# Substitutions in a nanobody directed at a transposase helix-turn-helix domain

The starting design was a 116-residue nanobody (VHH) that could not be placed with confidence on its target, a transposase putative helix-turn-helix domain-containing protein from Bacillales. All structures and changes in binding were computed predictions, not laboratory measurements.

Target sequence: MKRAYLIEIKPTTEQISKIRQTIGVCRYIYNLYISKNKEVYESEGKFLSGYDFSKWLNNIHTKECDQWIKEVSSKAVKQAIMNGDKAFKRFFKGLSKFPRYKKRRSNM

Starting nanobody: QLQLVESGGGLVQAGGSLRLSCTASGSTDYMGWFRQGPGKEREFVAVITVSDGSTYYVDSVKGRFTISRDNAKNTLYLQMNSLKSEDTAVYYCAADGTRDDEELYWGKGTRVTVSS

Co-folded model of the target and the binder:
């Protein structure tokens, strides 16, 4: 995804806040997917598909934790999950590196 | 450039064992094994992360294969036990490049043939 607010001329304070919120949530979801996959693989020997992770996220995790995720577009969350799923699939095919956690942007 | 050199392949009877080795010429974030059987696409076998030693295996080799690494020798191993004819393949060592824009580095492969 492009960081559109970096190319926009004179974005409003609200536009900047929404972009930062969405980017942060998407990074968090992507990293949570990697972490959850490591956890499940260690305990059960299985990788979670993006579909299985989405079911866990929506039906279990967000009922007790990280409820603020519901404040972000569901399409953005789904795209972050799909990006994580693609990263694992590419690695298993030998097309890319093992998925790495995404770093927080530090341009302050 | 990172160079990977495999060894240890050969002919073995079903039920037997082999140990593959792979020496890397430089630092890696993780190392792993892939294999390509006759008429098949290359597939993931096992990976180990250098930083904490975490390992992952494809389901078909769990309990039979063990990936490990000797940090002092910068050498990756794959201990293959209880070998089956379906394990017949060219086994490739793979390692992470240190730059974000690089793909995996690959060795030239070592052939493993499991006879019935």
């Amino acid at each position: 995804m492009k960081r559109a607010y970096l190319i926009e001329i004179k974005p409003t304070t609200e536009q900047i806040s929404k972009i930062r919120q969405t980017i942060g949530v998407c990074r968090y979801i992507y990293n949570l997917y990697i972490s959850k996959n490591k956890e499940v693989y260690e305990s059960e020997g299985k990788f979670l598909s993006g579909y299985d992770f989405s079911k866990w996220l929506n039906n279990i995790h967000t009922k007790e934790c990280d409820q603020w995720i519901k404040e972000v577009s569901s399409k953005a969350v789904k795209q972050a999950i799909m990006n994580g799923d693609k990263a694992f699939k590419r690695f298993f095919k030998g097309l890319s590196k093992f998925p790495r956690y995404k770093k927080r942007r530090s341009n302050m | 450039q990172l160079q990977l050199v495999e060894s240890g392949g050969g002919l073995v009877q079903a039920g037997g064992s082999l140990r593959l080795s792979c020496t890397a010429s430089g630092s890696t974030d993780y190392m792993g094994w892939f294999r390509q059987g006759p008429g098949k696409e290359r597939e993931f076998v096992a990976v180990i992360t250098v930083s904490d030693g975490s390992t992952y295996y494809v389901d078909s080799v769990k309990g039979r294969f063990t990936i490990s690494r000797d940090n002092a020798k910068n050498t990756l191993y794959l201990q293959m036990n209880s070998l089956k004819s379906e394990d017949t393949a060219v086994y490739y060592c793979a390692a992470d490049g240190t730059r974000d824009d690089e793909e995996l580095y690959w060795g030239k492969g070592t052939r493993v043939t499991v006879s019935s």

Residues are numbered sequentially along each chain, without an antibody numbering scheme. Each variant was made from the baseline, meaning the best design up to that point.

1. D29W, in the binder's CDR1, left predicted binding essentially unchanged and was not kept. A small acidic side chain became a large aromatic one, but neither design had a reliable pose from which to read contacts.

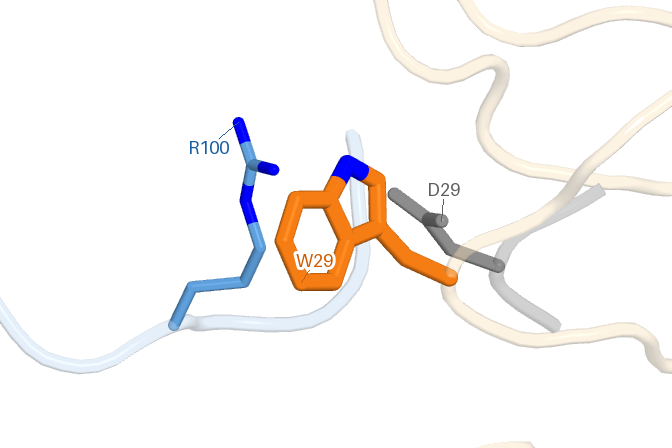
Binder substitution D29W with target R100, showing the old side chain in gray, the new one in orange and the target in blue. In every panel, a dashed line is a polar contact in that particular model; the text counts only contacts that most of the models share.

2. Y56T/D100W came out behind in the prediction and was discarded. It removed a ring at the end of CDR2 and replaced a CDR3 carboxylate with an indole. With placement still uncertain, no contact could explain the decline.

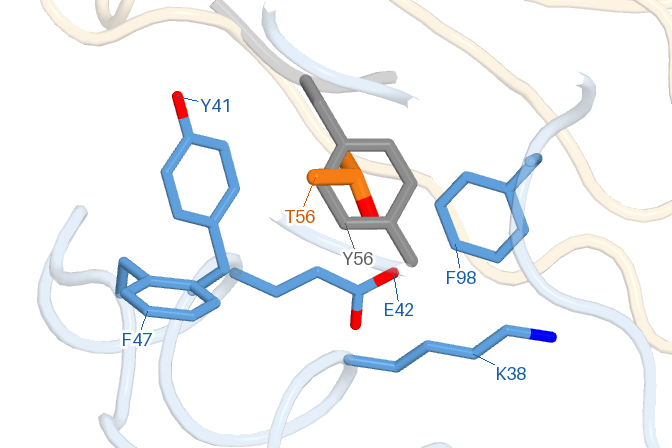
Y56T with target K38, Y41, E42, F47 and F98.

3. D96S made no appreciable difference to predicted affinity. Removing this negative charge from the start of CDR3 left the nanobody's position unresolved, and the starting design remained the baseline.

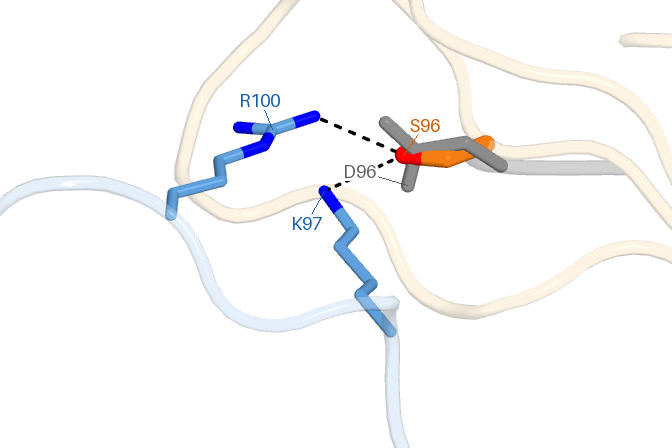
D96S with target K97 and R100.

4. Y56I finished level with the baseline and was set aside. A branched aliphatic side chain defined the pose no better than tyrosine had.

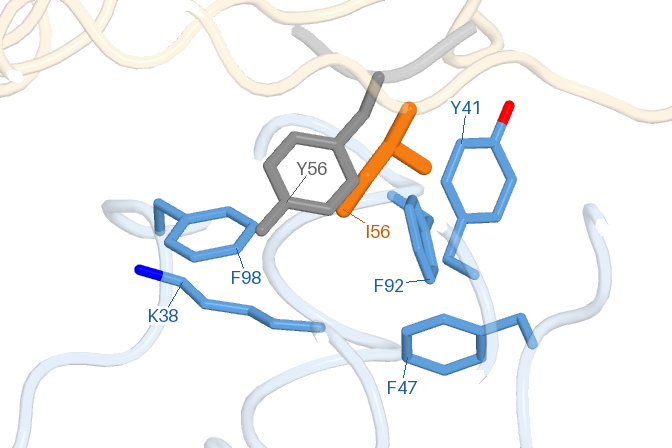
Y56I with target K38, Y41, F47, F92 and F98.

5. S54F, in CDR2, was predicted to strengthen binding and became the baseline. The nanobody now adopted a credible pose, with the new ring against K38, Y41 and E42 on one face of a target helix. Phenylalanine probably covered the tyrosine and the aliphatic stems of the two charged residues in a way that the small serine could not.

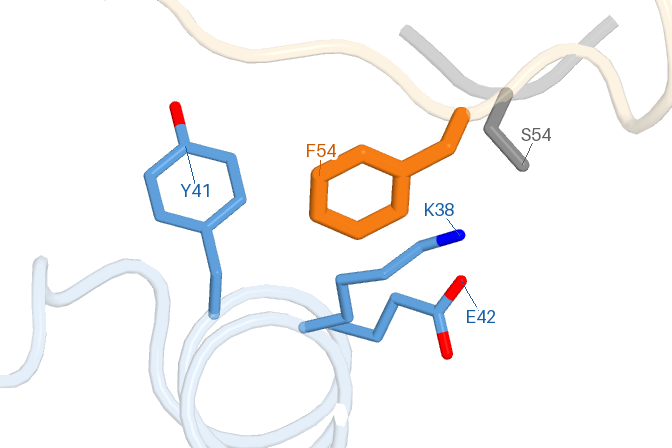
S54F with target K38, Y41 and E42.

6. With F54N/L104P, the modelled interface deteriorated and the baseline stood. Binder F54 had rested on the target helix, and L104 in CDR3 on target G94 and S96; the variant had no dependable pose. Either the loss of the ring or proline's constraint on the backbone could have been responsible.

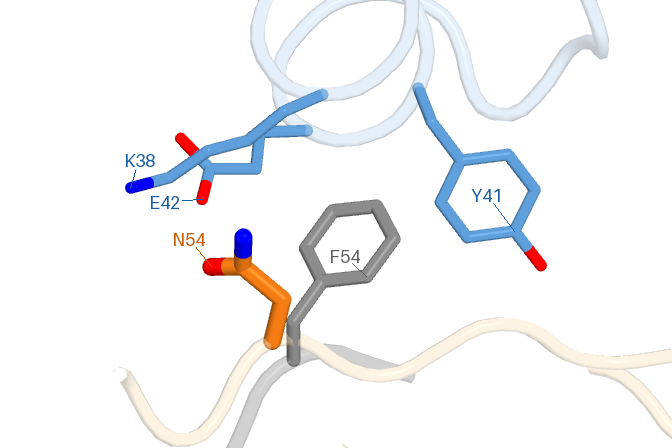
F54N with target K38, Y41 and E42.

7. Y30L/T49Y was predicted to bind more weakly and was dropped. In CDR1, Y30 had lain against target F91, K97 and F98 and hydrogen-bonded to the F98 backbone, whereas leucine kept only the packing with F98. In CDR2, Y49 retained threonine's contact with target F98 and also reached K38, but binder V47 lost touch with F98. The added contact apparently did not offset the reduced coverage of the target loop.

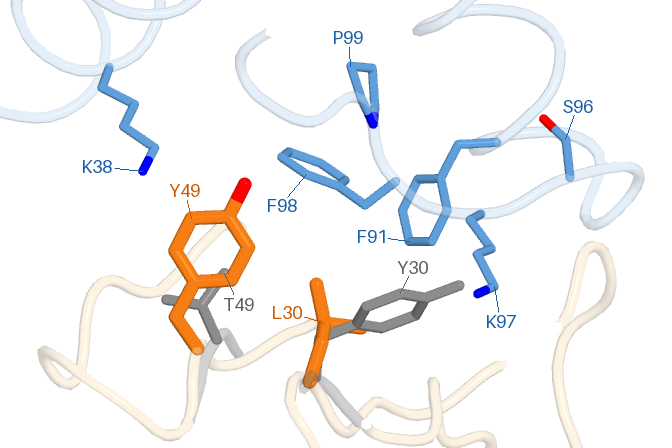
Y30L/T49Y with target K38, F91, S96, K97, F98 and P99.

8. D29W/F54R sharply decreased predicted affinity and was rejected. The baseline had a salt bridge from binder D29 to target R100 as well as the F54 ring on the helix. Replacing both side chains left the pose uncertain, and their separate costs could not be distinguished.

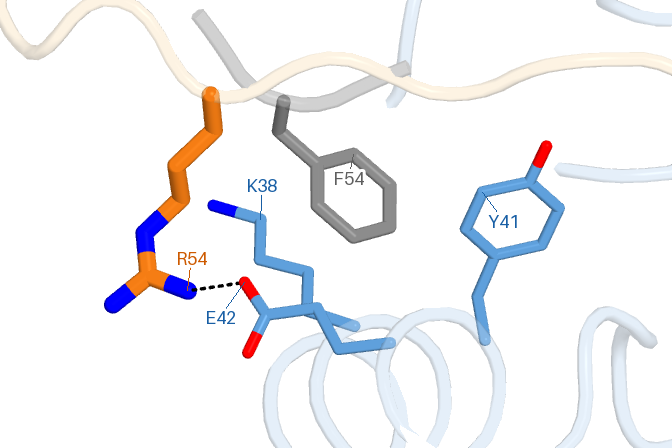
F54R with target K38, Y41 and E42.

9. T55I/D96F fell far behind the baseline in the prediction. T55 in CDR2 had only grazed target Y41, while binder D96 had packed against target K97 and formed a salt bridge with R100. Losing an acid beside this basic loop was a plausible cause, although the variant could not be placed reliably and neither substitution was tested alone.

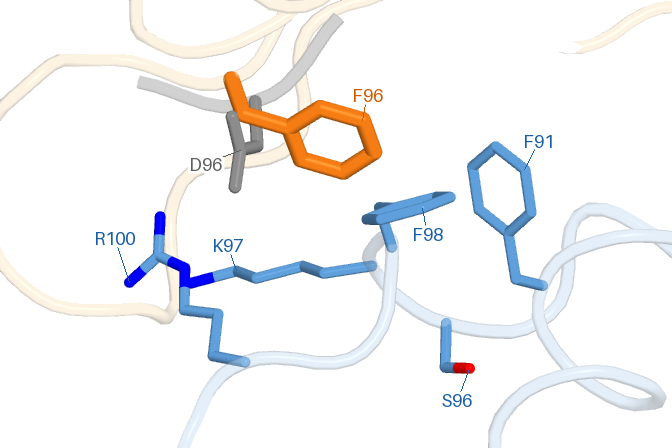
D96F with target F91, S96, K97, F98 and R100.

10. F54R/R99Q was predicted to weaken binding and was not retained. It put a flexible, charged side chain where F54 had met the helix, and altered a CDR3 residue whose backbone had hydrogen-bonded to target K97. The pose became indeterminate, as with the earlier F54R variant, though each carried a second substitution.

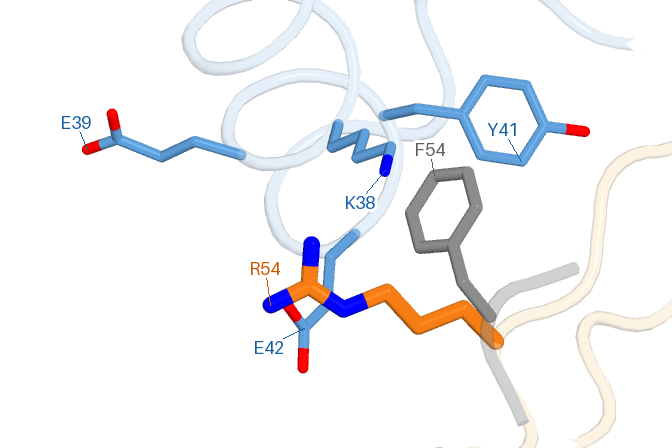
F54R with target K38, E39, Y41 and E42.

11. Y30E/F54Q had little net effect on predicted binding, so the baseline was unchanged. Binder E30 touched only target F98, and Q54 only target K38, with a hydrogen bond to its backbone. The salt bridge from binder D52 to target K38 disappeared, as did the contact of L104 with target G94. New interactions may have compensated: binder Y56 met target K38, D96 hydrogen-bonded to the target F98 backbone, and the G97 backbone bonded to target K97.

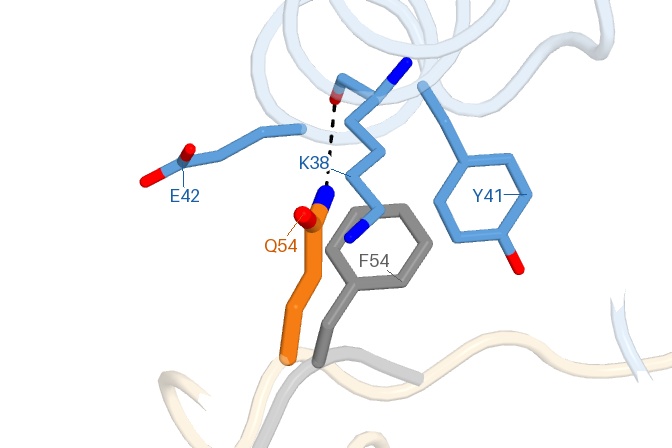
F54Q with target K38, Y41 and E42.

12. With Y30N/G97Q, the modelled interface improved greatly, and both substitutions were carried forward. Of the tyrosine's contacts, N30 kept only the packing with target F98. In CDR3, however, where G97 had merely brushed target R100, the Q97 backbone hydrogen-bonded to target K97 and R100, and binder D96 gained a bond to the target F98 backbone. Replacing the flexible glycine may have steadied CDR3, but the contribution of each substitution was not isolated.

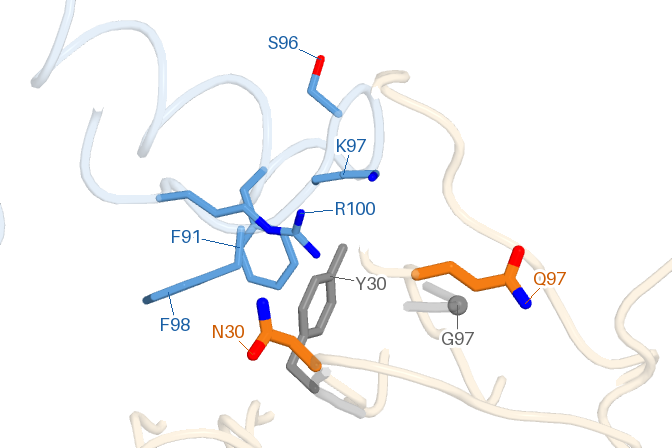
Y30N/G97Q with target F91, S96, K97, F98 and R100.

13. F54K lowered predicted affinity and was discarded. In this baseline F54 contacted target K38, Y41, E42 and F98; lysine reached only E42, forming a salt bridge. Binder F44 gained a main-chain hydrogen bond with target F92, and Y56 shifted from target F92 to F98. Meanwhile, binder D96 lost its bond to target F98, and D101 its salt bridge to target K97. One new ion pair seemed a poor exchange for the ring's broad packing.

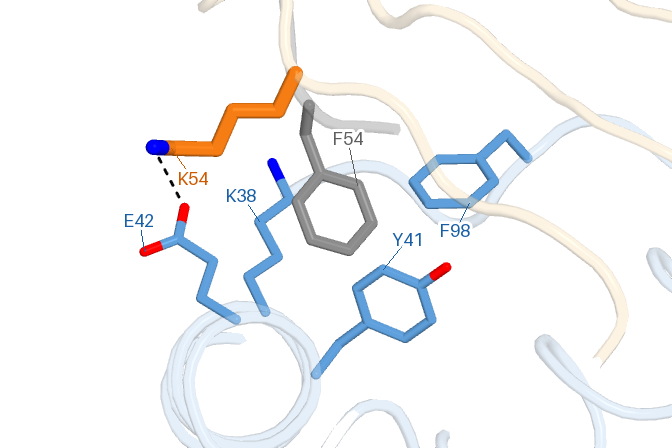
F54K with target K38, Y41, E42 and F98.

14. F54Q, this time alone, was predicted to bind more weakly than the baseline. Glutamine lay against target K38 and E42 and hydrogen-bonded to the latter, but missed Y41 and F98. Binder Y56, D96 and D101 changed contacts just as with lysine, suggesting that the ring also helped to position the rest of this interface.

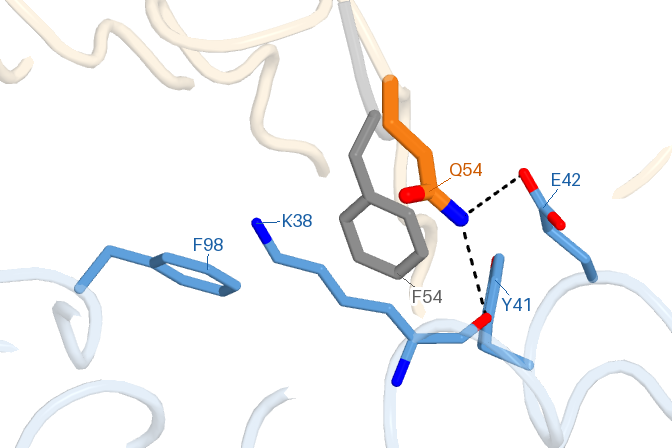
F54Q with target K38, Y41, E42 and F98.

15. F54L/R99Y caused a large decrease in predicted affinity and was rejected. Leucine, though hydrophobic, also reached only target K38 and E42, while Y99 lost the backbone bond to target K97 and made no consistent contact. Binder Y56 traded target F47 and F92 for F98, and D101 lost its salt bridge. Simultaneous disruption in CDR2 and CDR3 may explain the size of the decline.

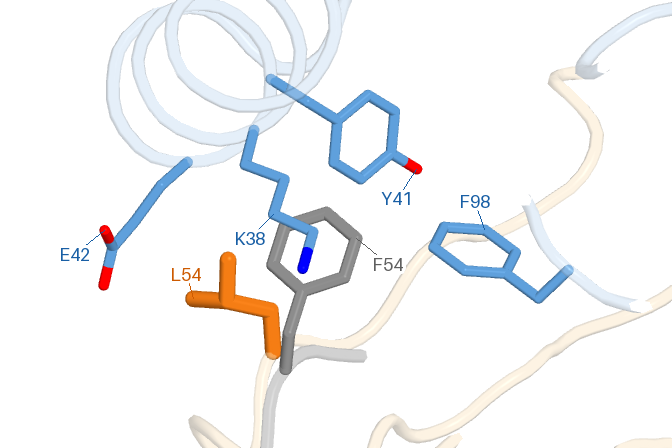
F54L with target K38, Y41, E42 and F98.

16. N30W came out about even in the prediction and was not adopted. Tryptophan extended the packing from target F98 to F91 and K97, and target R100 gained a hydrogen bond with the binder R99 backbone and a salt bridge with binder D100. Hydrogen bonds were lost from binder D96 to target F98 and from binder Q97 and R99 to target K97, so the changes appeared to cancel.

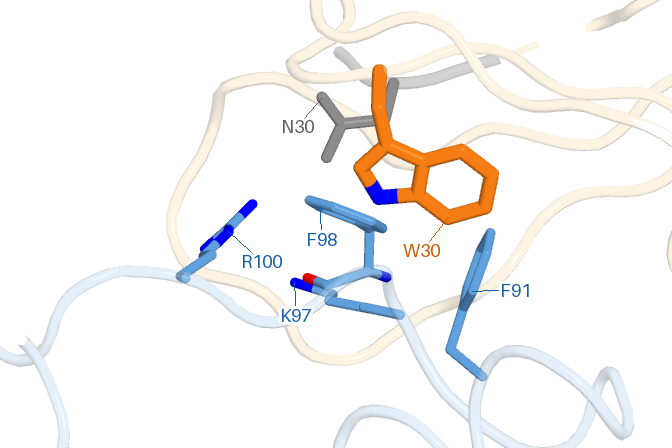
N30W with target F91, K97, F98 and R100.

17. Y56M/Q97D was predicted to bind more tightly and became the baseline. Methionine preserved the packing with target Y41 and F92 but not F47. Binder D97 kept the backbone bond to target K97 and added a salt bridge to it, while target R100 lost its links to binder positions 96 and 97. The new charge pairing may have driven the gain, although methionine could also have contributed.

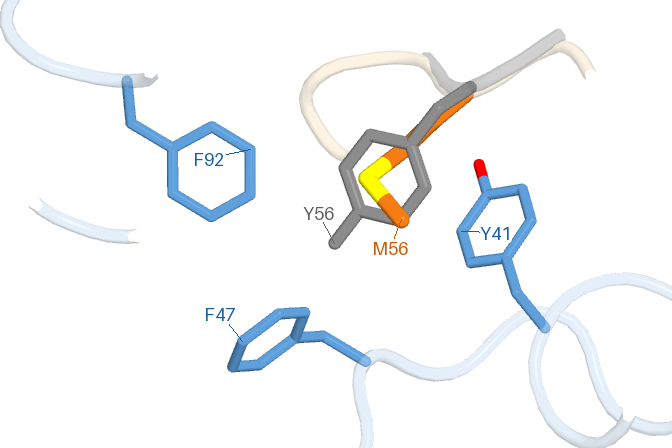
Y56M with target Y41, F47 and F92.

The best design overall was Y30N/S54F/Y56M/G97D, which had a confidently modelled interface and was predicted to bind far more tightly than the starting nanobody.

Final sequence: QLQLVESGGGLVQAGGSLRLSCTASGSTDNMGWFRQGPGKEREFVAVITVSDGFTMYVDSVKGRFTISRDNAKNTLYLQMNSLKSEDTAVYYCAADDTRDDEELYWGKGTRVTVSS

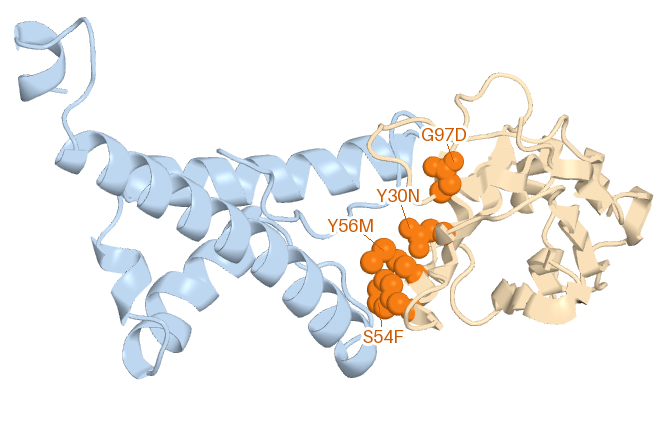
The final complex, with the target in pale blue, the binder in pale orange and the side chains that differ from the start as orange spheres.

Taken together, the predictions favored a binder that engaged two parts of the target. The first was the helix bearing K38, Y41 and E42, together with the nearby F91, F92 and F98. Here phenylalanine was preferred at binder position 54, where it spanned the helix and target F98 and gave the only gain traced to a single substitution. Binder F34, F44, V47 and M56 supplied further hydrophobic packing, and D52 paired with target K38. Binder position 30 accommodated either asparagine or tryptophan, with no predicted advantage from the extra bulk.

The second was the target loop around K97, where the predictions favored an acidic CDR3 able to make backbone hydrogen bonds. Binder D97 and D101 formed salt bridges with that lysine, D96, R99 and E102 hydrogen-bonded to the loop, and L104 and W106 covered target G94. The predictions argued against basic, polar or smaller side chains at binder position 54, where only glutamine combined with Y30E broke even. More tentatively, since each was tested only in a pair, they also disfavored aromatic residues at binder positions 49, 96 and 99 and proline at 104.